Minibinder edits against ribosome-binding factor A

Target, ribosome-binding factor A from Bacteroidota: MESTRQKKVSKVYQQELGIYFQRNGSSFAKGGMITVTAVRVSPDLGVAKVYLSIFAVADKQAVLKEIKERDWEVRKYLASERPEMRVVPELQFYIDDSLDHIERIDELLKGG

Starting binder: GDDDEDEYKKVLKEDFKKFVRLLQKYLKKAIRKGVSAKRFRLILEEIRKAIKRFRKIYLKFLEDDDDDQ

The two are predicted to dock like this:
């Protein structure tokens, strides 16, 4: 069960990261789309699990790998946007399949 | 701050538009390919589910405007 503080911090990070990936997503996924579907922070607020839906790309895992390799850019953005938060959390990125209807539609188009 | 909430709403509205445009492209492809009536119905149902799910995920960030219709 997330505390009230965890929920508030999770919401703030979802907003900041959503803005970041909408504006910078082309550097990770040219022609594709990256959205943040959820952020869940640990009880001590030291770790944030970031769930991403990635669309219209050939290889979602390659995009995810690049995001993980460039974690420092994402953390730098958070530090600059939220200096009042003393510690920027460790970010753990995951692909969220809750919007994978697009992949199912693509399969239906192929006759599969 | 307050400006971040308004900016995120704008971001989500733009993302929703992109998502819908992507779904429309798939629908146009289905028409162009002449898929079977059964497959077309399944594609429409997946489109409906996709839109509903997108709105559900972001509802708490959008709740005062576009989704009450």
């Amino acid at each position: 069960m997330e505390s009230t503080r965890q929920k508030k911090v999770s919401k703030v990070y979802q907003q900041e990261l959503g803005i970041y990936f909408q504006r910078n997503g082309s550097s990770f996924a040219k022609g594709g789309m990256i959205t943040v579907t959820a952020v869940r922070v640990s009880p001590d607020l030291g770790v944030a699990k970031v769930y991403l839906s990635i669309f219209a790309v050939a290889d979602k895992q390659a995009v995810l790998k690049e995001i993980k390799e460039r974690d420092w850019e994402v953390r730098k953005y958070l530090a600059s946007e939220r200096p009042e938060m003393r510690v920027v959390p460790e970010l753990q990125f995951y692909i969220d399949d809750s919007l994978d209807h697009i992949e199912r539609i693509d399969e239906l188009l192929k006759g599969g | 701050g307050d400006d971040d909430e308004d900016e995120y709403k704008k971001v989500l509205k733009e993302d929703f538009k992109k998502f819908v445009r992507l779904l429309q492209k798939y629908l146009k492809k289905a028409i162009r390919k002449g898929v079977s009536a059964k497959r077309f119905r399944l594609i429409l149902e997946e489109i409906r589910k996709a839109i509903k799910r997108f709105r559900k995920i972001y509802l708490k960030f959008l709740e005062d405007d576009d989704d009450d219709q």

All structures and outcomes here are computed rather than measured, with each effect judged at the predicted interface.

Mutant 1. The binder edits are E to D at position 14 and A to Y at position 30, both in helix 1, and the result is a large loss in predicted binding. In the starting design, E14 hydrogen-bonds to target Q22 and A30 just reaches target L109. The mutant cannot be placed reliably on the target, so its contacts are unknown. The shorter aspartate may fall short of Q22, or the tyrosine may crowd its surroundings. The starting design remains the incumbent, the best design so far and the base for the next mutant.

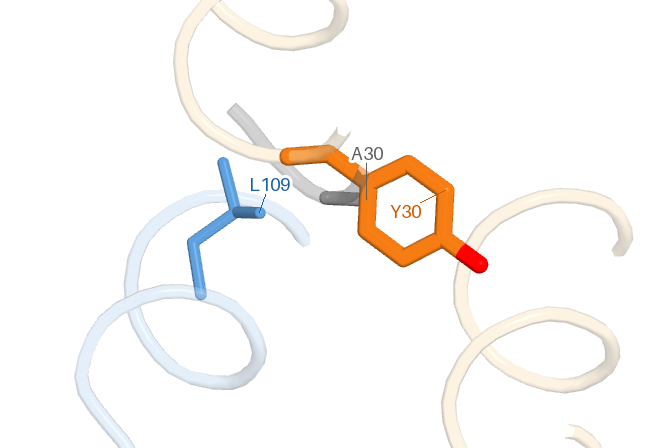
A to Y at position 30 beside target L109, with the old side chain in gray, the new one in orange and the target residue in blue. Each close-up shows one of several predicted models, with close polar atoms joined by dashes; the description keeps to bonds found in a majority of the models.

Mutant 2. As for Y to F at position 8 and K to R at position 29, the binder ends up binding worse in the prediction. Y8 lies against target Q14, Q15, G18 and I19, while F8, which lacks the hydroxyl, loses Q14. Further along helix 1, R29 meets target L109 as the lysine does. The missing hydroxyl is a plausible cause, but the edits are not tested separately. Neither is kept.

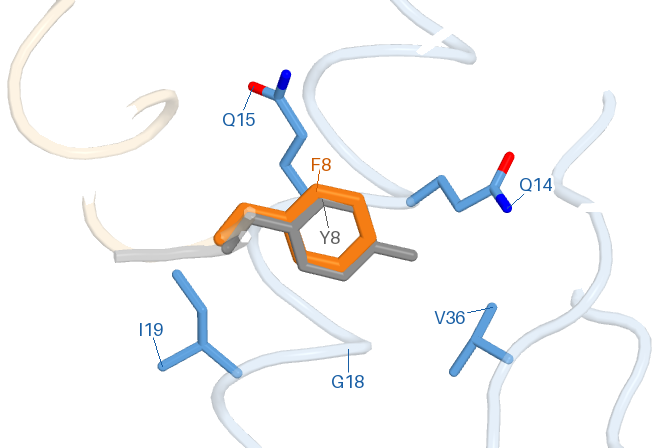
Y to F at position 8, with target Q14, Q15, G18 and I19.

Mutant 3. On the matter of K to F at position 18, predicted binding improves. The lysine, in helix 1, only grazes target M33, whereas the phenylalanine rests against target G32, M33 and A56. A flat, nonpolar ring probably suits this uncharged patch better than a flexible, charged chain. Nearby, binder D15 gains a hydrogen bond to target T35, and binder E14 loses its bond to target Q22. This mutant becomes the incumbent.

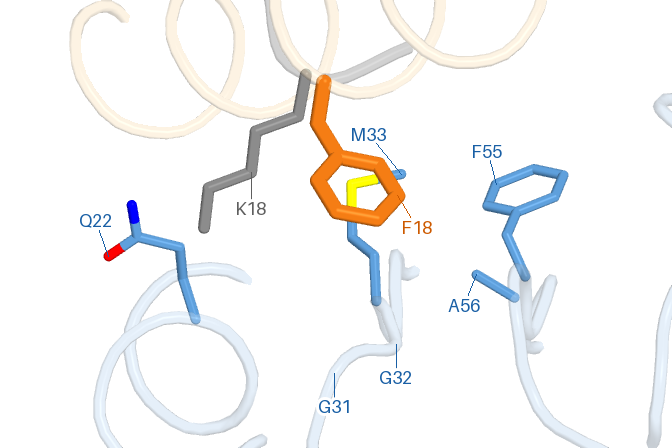
K to F at position 18, with target G32, M33, F55 and A56.

Mutant 4. For E to I at position 46, in helix 2, the result is a large loss in modelled binding relative to the incumbent. E46 lies along target R104 and I105 and forms a salt bridge with R104. Isoleucine gives up R104 and touches target H101, I102 and I105, while binder L22 and Y26 both lose target I102. The new nonpolar contacts appear to be poor compensation for the charge pair and the disturbed packing. The edit is dropped.

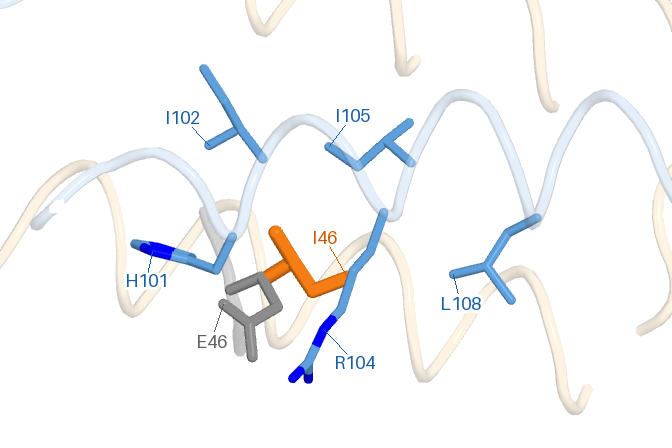
E to I at position 46, with target H101, I102, R104 and I105.

Mutant 5. With E to T at position 46 and A to D at position 50, the binder is predicted to bind worse. T46 touches target H101 and I105 but cannot form the salt bridge to target R104. D50 keeps the alanine's contact with H101 and adds hydrogen bonds to its side chain and backbone. Both replacements of E46 remove the bridge and both mutants fall behind, which suggests that it matters, although the effect of D50 alone is unknown. The incumbent stays.

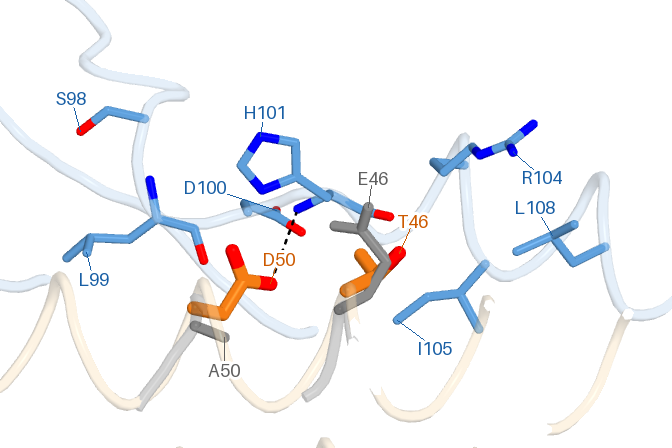
E to T at position 46 and A to D at position 50, with target H101, R104 and I105.

Mutant 6. On the matter of Y to W at position 26 and A to G at position 30, predicted binding suffers badly. In the incumbent, Y26 sits among target I102, I105, D106 and L109, but the mutant yields no dependable complex for comparison. Tryptophan may be too bulky for that site, and glycine tends to destabilize helices, so either could be responsible. Both are discarded.

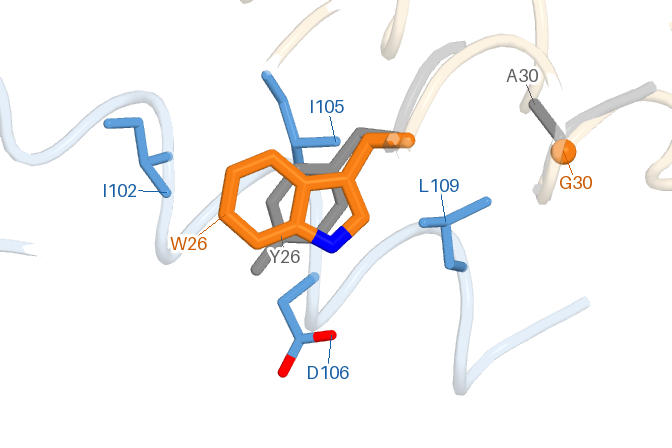
Y to W at position 26 and A to G at position 30, with target I102, I105, D106 and L109.

Mutant 7. For K to E at position 49, the computed result is near parity with the incumbent. Both side chains only brush target H101, and elsewhere binder I43 picks up target I105. This helix 2 position seems too peripheral for a charge reversal to matter. The edit is not carried forward.

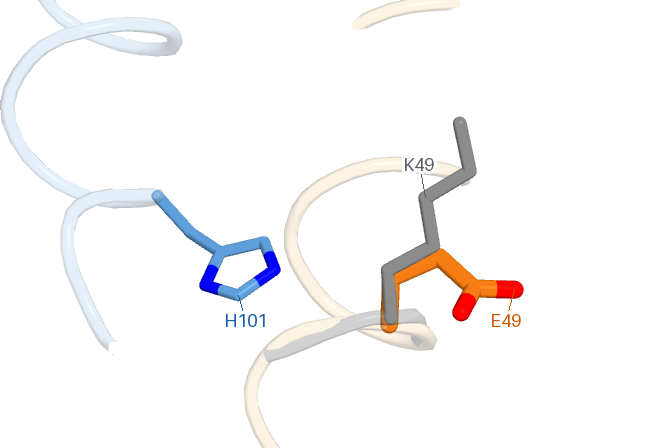
K to E at position 49, with target H101.

Mutant 8. As for Y to W at position 8, the binder ends up with far worse predicted binding. W8 keeps target Q15, G18 and I19 but, like F8, loses target Q14. New contacts from binder E7 to target R23 and from binder E14 to target Q22 do not rescue it. Aromatic character alone appears insufficient, and the shape and polar tip of tyrosine may be what reaches Q14. Y8 stays.

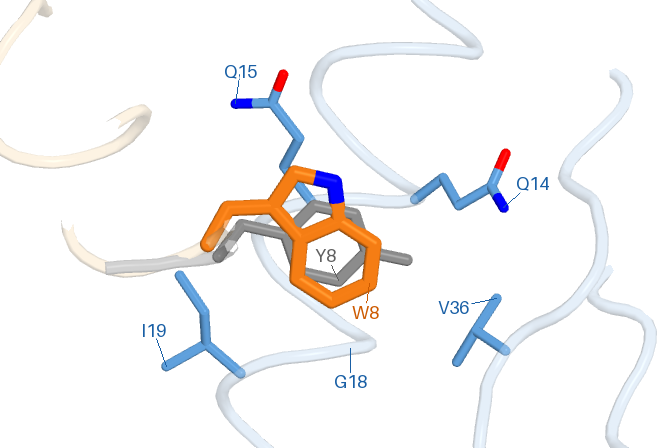
Y to W at position 8, with target Q14, Q15, G18 and I19.

Mutant 9. With I to S at position 43 and K to L at position 49, modelled binding suffers heavily. I43, in helix 2, normally rests against target L108 and L109, and the mutant has no trustworthy placement. Since position 49 tolerates a charge reversal, the likelier cause is a small polar serine facing two leucines, though L49 is not tested alone. The incumbent is unchanged.

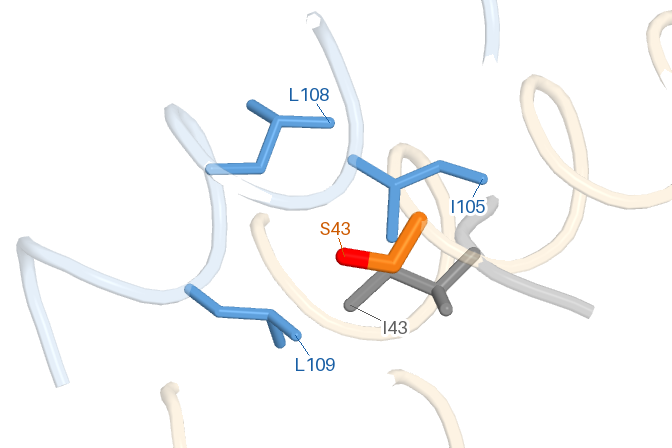
I to S at position 43, with target I105, L108 and L109.

Mutant 10. For D to Q at position 15 and R to K at position 53, the result is a predicted gain over the incumbent. D15 touches target M33 and hydrogen-bonds to target T35. Q15 keeps both and adds hydrogen bonds to target Q22 and the backbone of target I34, while binder E14 regains its bond to Q22. In helix 2, K53 retains the arginine's contacts with target L99 and H101 but loses target S98. Glutamine is longer than aspartate and can donate as well as accept hydrogen bonds, which may help here, but neither edit is isolated. Both join F18 in the new incumbent.

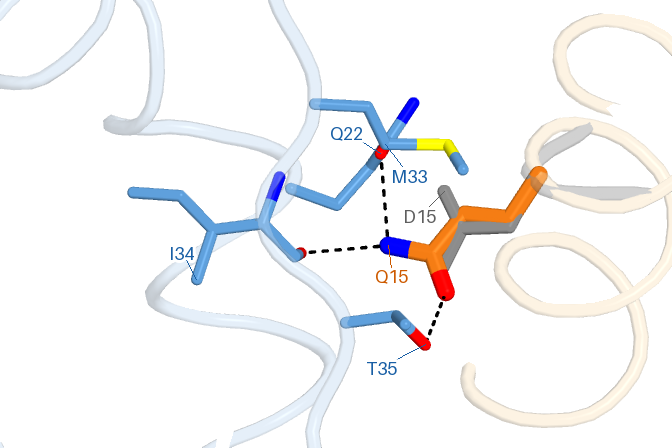
D to Q at position 15, with target Q22, M33, I34 and T35.

Mutant 11. As for E to I at position 7 and Y to K at position 26, the binder is expected to bind about as well as before. I7 still touches target I19 but forfeits the salt bridge to target R23. K26 loses target I102, keeps target I105, D106 and L109, and forms a salt bridge with D106. The edits could cancel each other, or each could matter little. Neither is adopted.

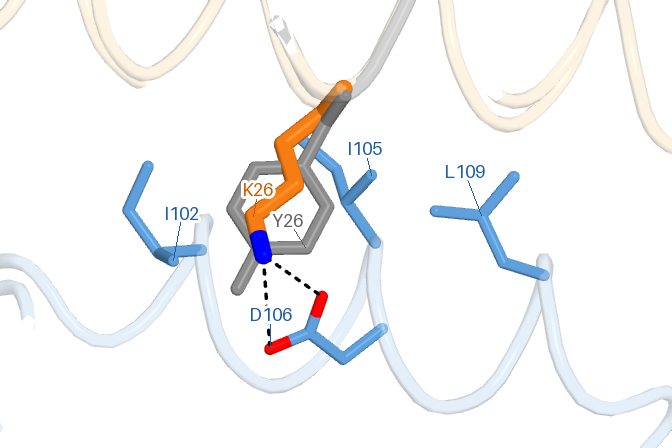
Y to K at position 26, with target I102, I105, D106 and L109.

Mutant 12. On the matter of V to Y at position 35 and I to Q at position 43, predicted binding falls sharply. In the incumbent, V35 sits in the loop between the helices and skims target L109, while I43 meets target I105, L108 and L109. No reliable bound arrangement emerges for the mutant. As in mutant 9, a polar residue at position 43 may suit this hydrophobic patch poorly, although the bulky loop tyrosine could also contribute. Both edits are dropped.

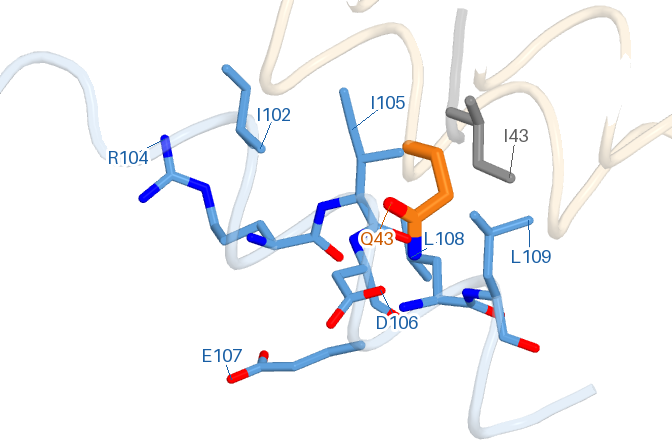
I to Q at position 43, laid onto the earlier design's pose, with target I105, L108 and L109.

Mutant 13. For D to K at position 4 and D to E at position 64, the result is rough parity in predicted binding. D4 forms a salt bridge with target R82 but sits near the like charges of target E16 and E81. K4 pairs with both glutamates and hydrogen-bonds to target Y77, yet gives up R82 and approaches the positive target R23. One mix of attraction and repulsion seems to replace another. Position 64, in the tail, makes no lasting target contact in either form. The incumbent stays.

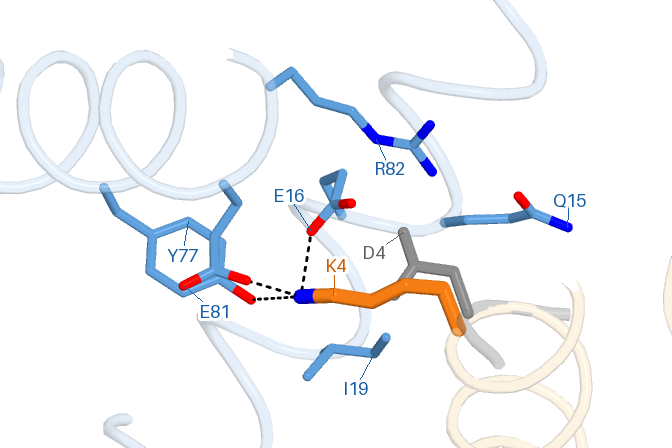
D to K at position 4, with target E16, Y77, E81 and R82.

Mutant 14. With G to L at position 1 and V to I at position 11, the binder ends up binding worse in the model. L1 loses the glycine's faint contact with target R82, and I11 touches target I19 and Q22 just as valine does. These small differences do not explain the loss. Neither edit is kept.

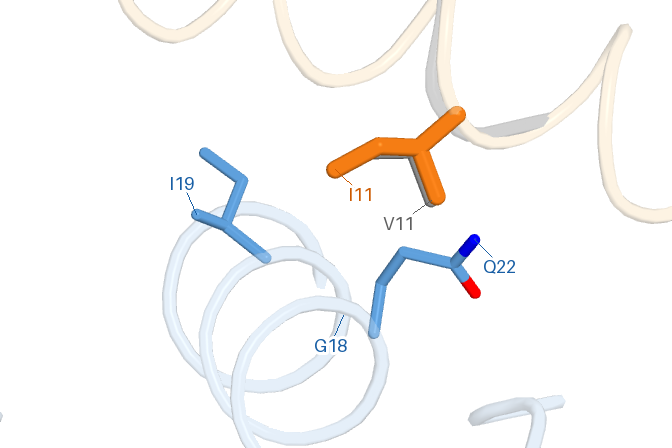
V to I at position 11, with target G18, I19 and Q22.

Mutant 15. On the matter of Y to K at position 26 alone, predicted binding is essentially unaffected. Lysine again trades contact with target I102 for a salt bridge to target D106, and its hydrocarbon stem probably stands in for the ring against target I105 and L109. By comparison with mutant 11, the edit at position 7 also looks close to neutral. The incumbent keeps Y26.

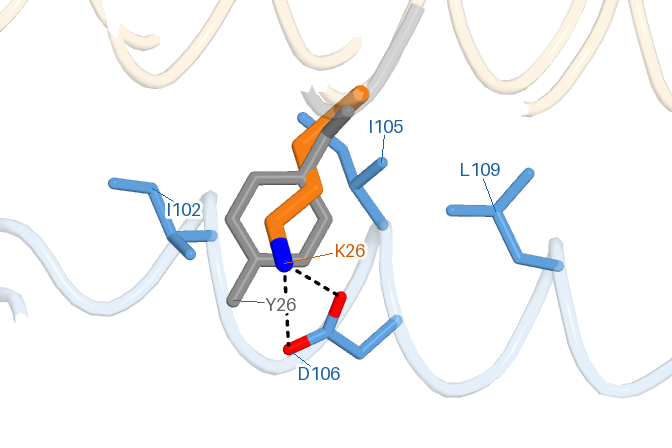
Y to K at position 26 as a single edit, with target I102, I105, D106 and L109.

Mutant 16. For K to P at position 53 and I to L at position 57, the result is a large predicted loss. P53 keeps target L99 but loses target H101. Where I57 rests against target T37 and L99, L57 makes only glancing contacts, and binder Y58 loses its hydrogen bonds to target T35 and V36. Proline lacks the backbone NH that a helix relies on and may distort helix 2, although the leucine's different branching could share the blame. Both are discarded.

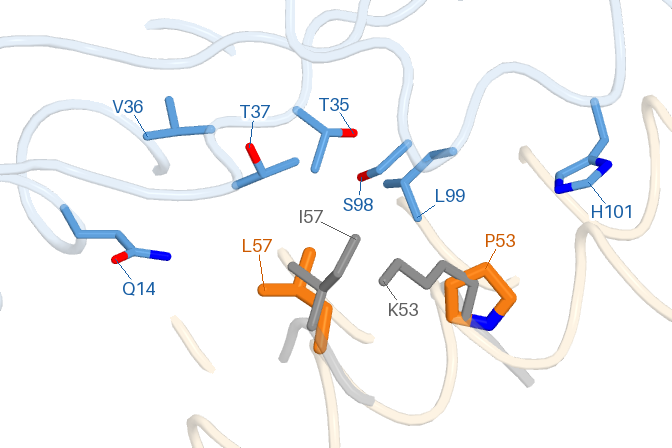
K to P at position 53 and I to L at position 57, with target T35, V36, T37, L99 and H101.

Mutant 17. As for K to E at position 49 and Y to I at position 58, the binder is predicted to bind worse. Position 49 stays at the fringe of target H101. Y58 lies along the target strand from T35 to T37, hydrogen-bonding to T35 and the backbone of V36, whereas I58 has no persistent target contact. Because E49 is about neutral in mutant 7, the loss probably comes from removing the tyrosine's reach and hydroxyl. The incumbent stays.

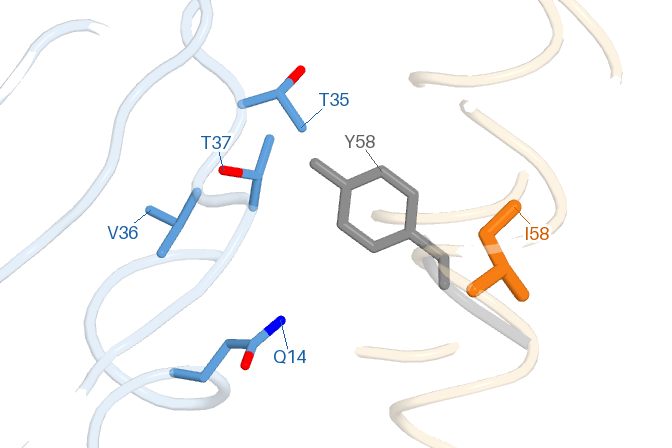
Y to I at position 58, with target Q14, T35, V36 and T37.

The best design overall is mutant 10, which carries K to F at position 18, D to Q at position 15 and R to K at position 53. Its predicted binding is far better than that of the starting design, and its interface is modelled with confidence.

Final binder: GDDDEDEYKKVLKEQFKFFVRLLQKYLKKAIRKGVSAKRFRLILEEIRKAIKKFRKIYLKFLEDDDDDQ

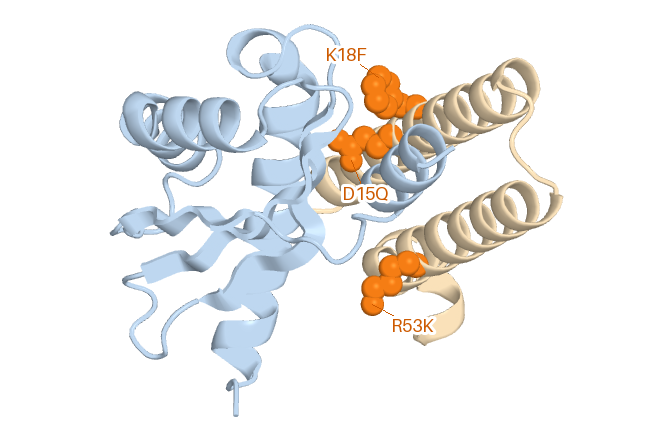
The final complex, with the target in pale blue, the binder in pale orange and the side chains that differ from the start as orange spheres.

Against this target, the predictions favor nonpolar coverage combined with well-placed polar groups. In binder helix 1, that means tyrosine at position 8 against target Q14 to I19, and phenylalanine at 18 over target G32, M33 and A56. Glutamine at 15, which bonds to target Q22, I34 and T35, is favored together with lysine at 53. In helix 2, the predictions favor glutamate at 46 opposite target R104, tyrosine at 58 along target T35 to T37 and, on the evidence of paired edits, a hydrophobic residue at 43 against target I105, L108 and L109.

Binder positions 4, 7 and 49 appear to tolerate the changes of charge tried, and position 26 accepts lysine as well as tyrosine. The clearest edits to avoid are tryptophan at 8 and isoleucine at 46. With less certainty, because they come paired with other edits, the predictions also disfavor polar residues at 43, isoleucine at 58, extra bulk at 26 or 30, and glycine or proline within the helices.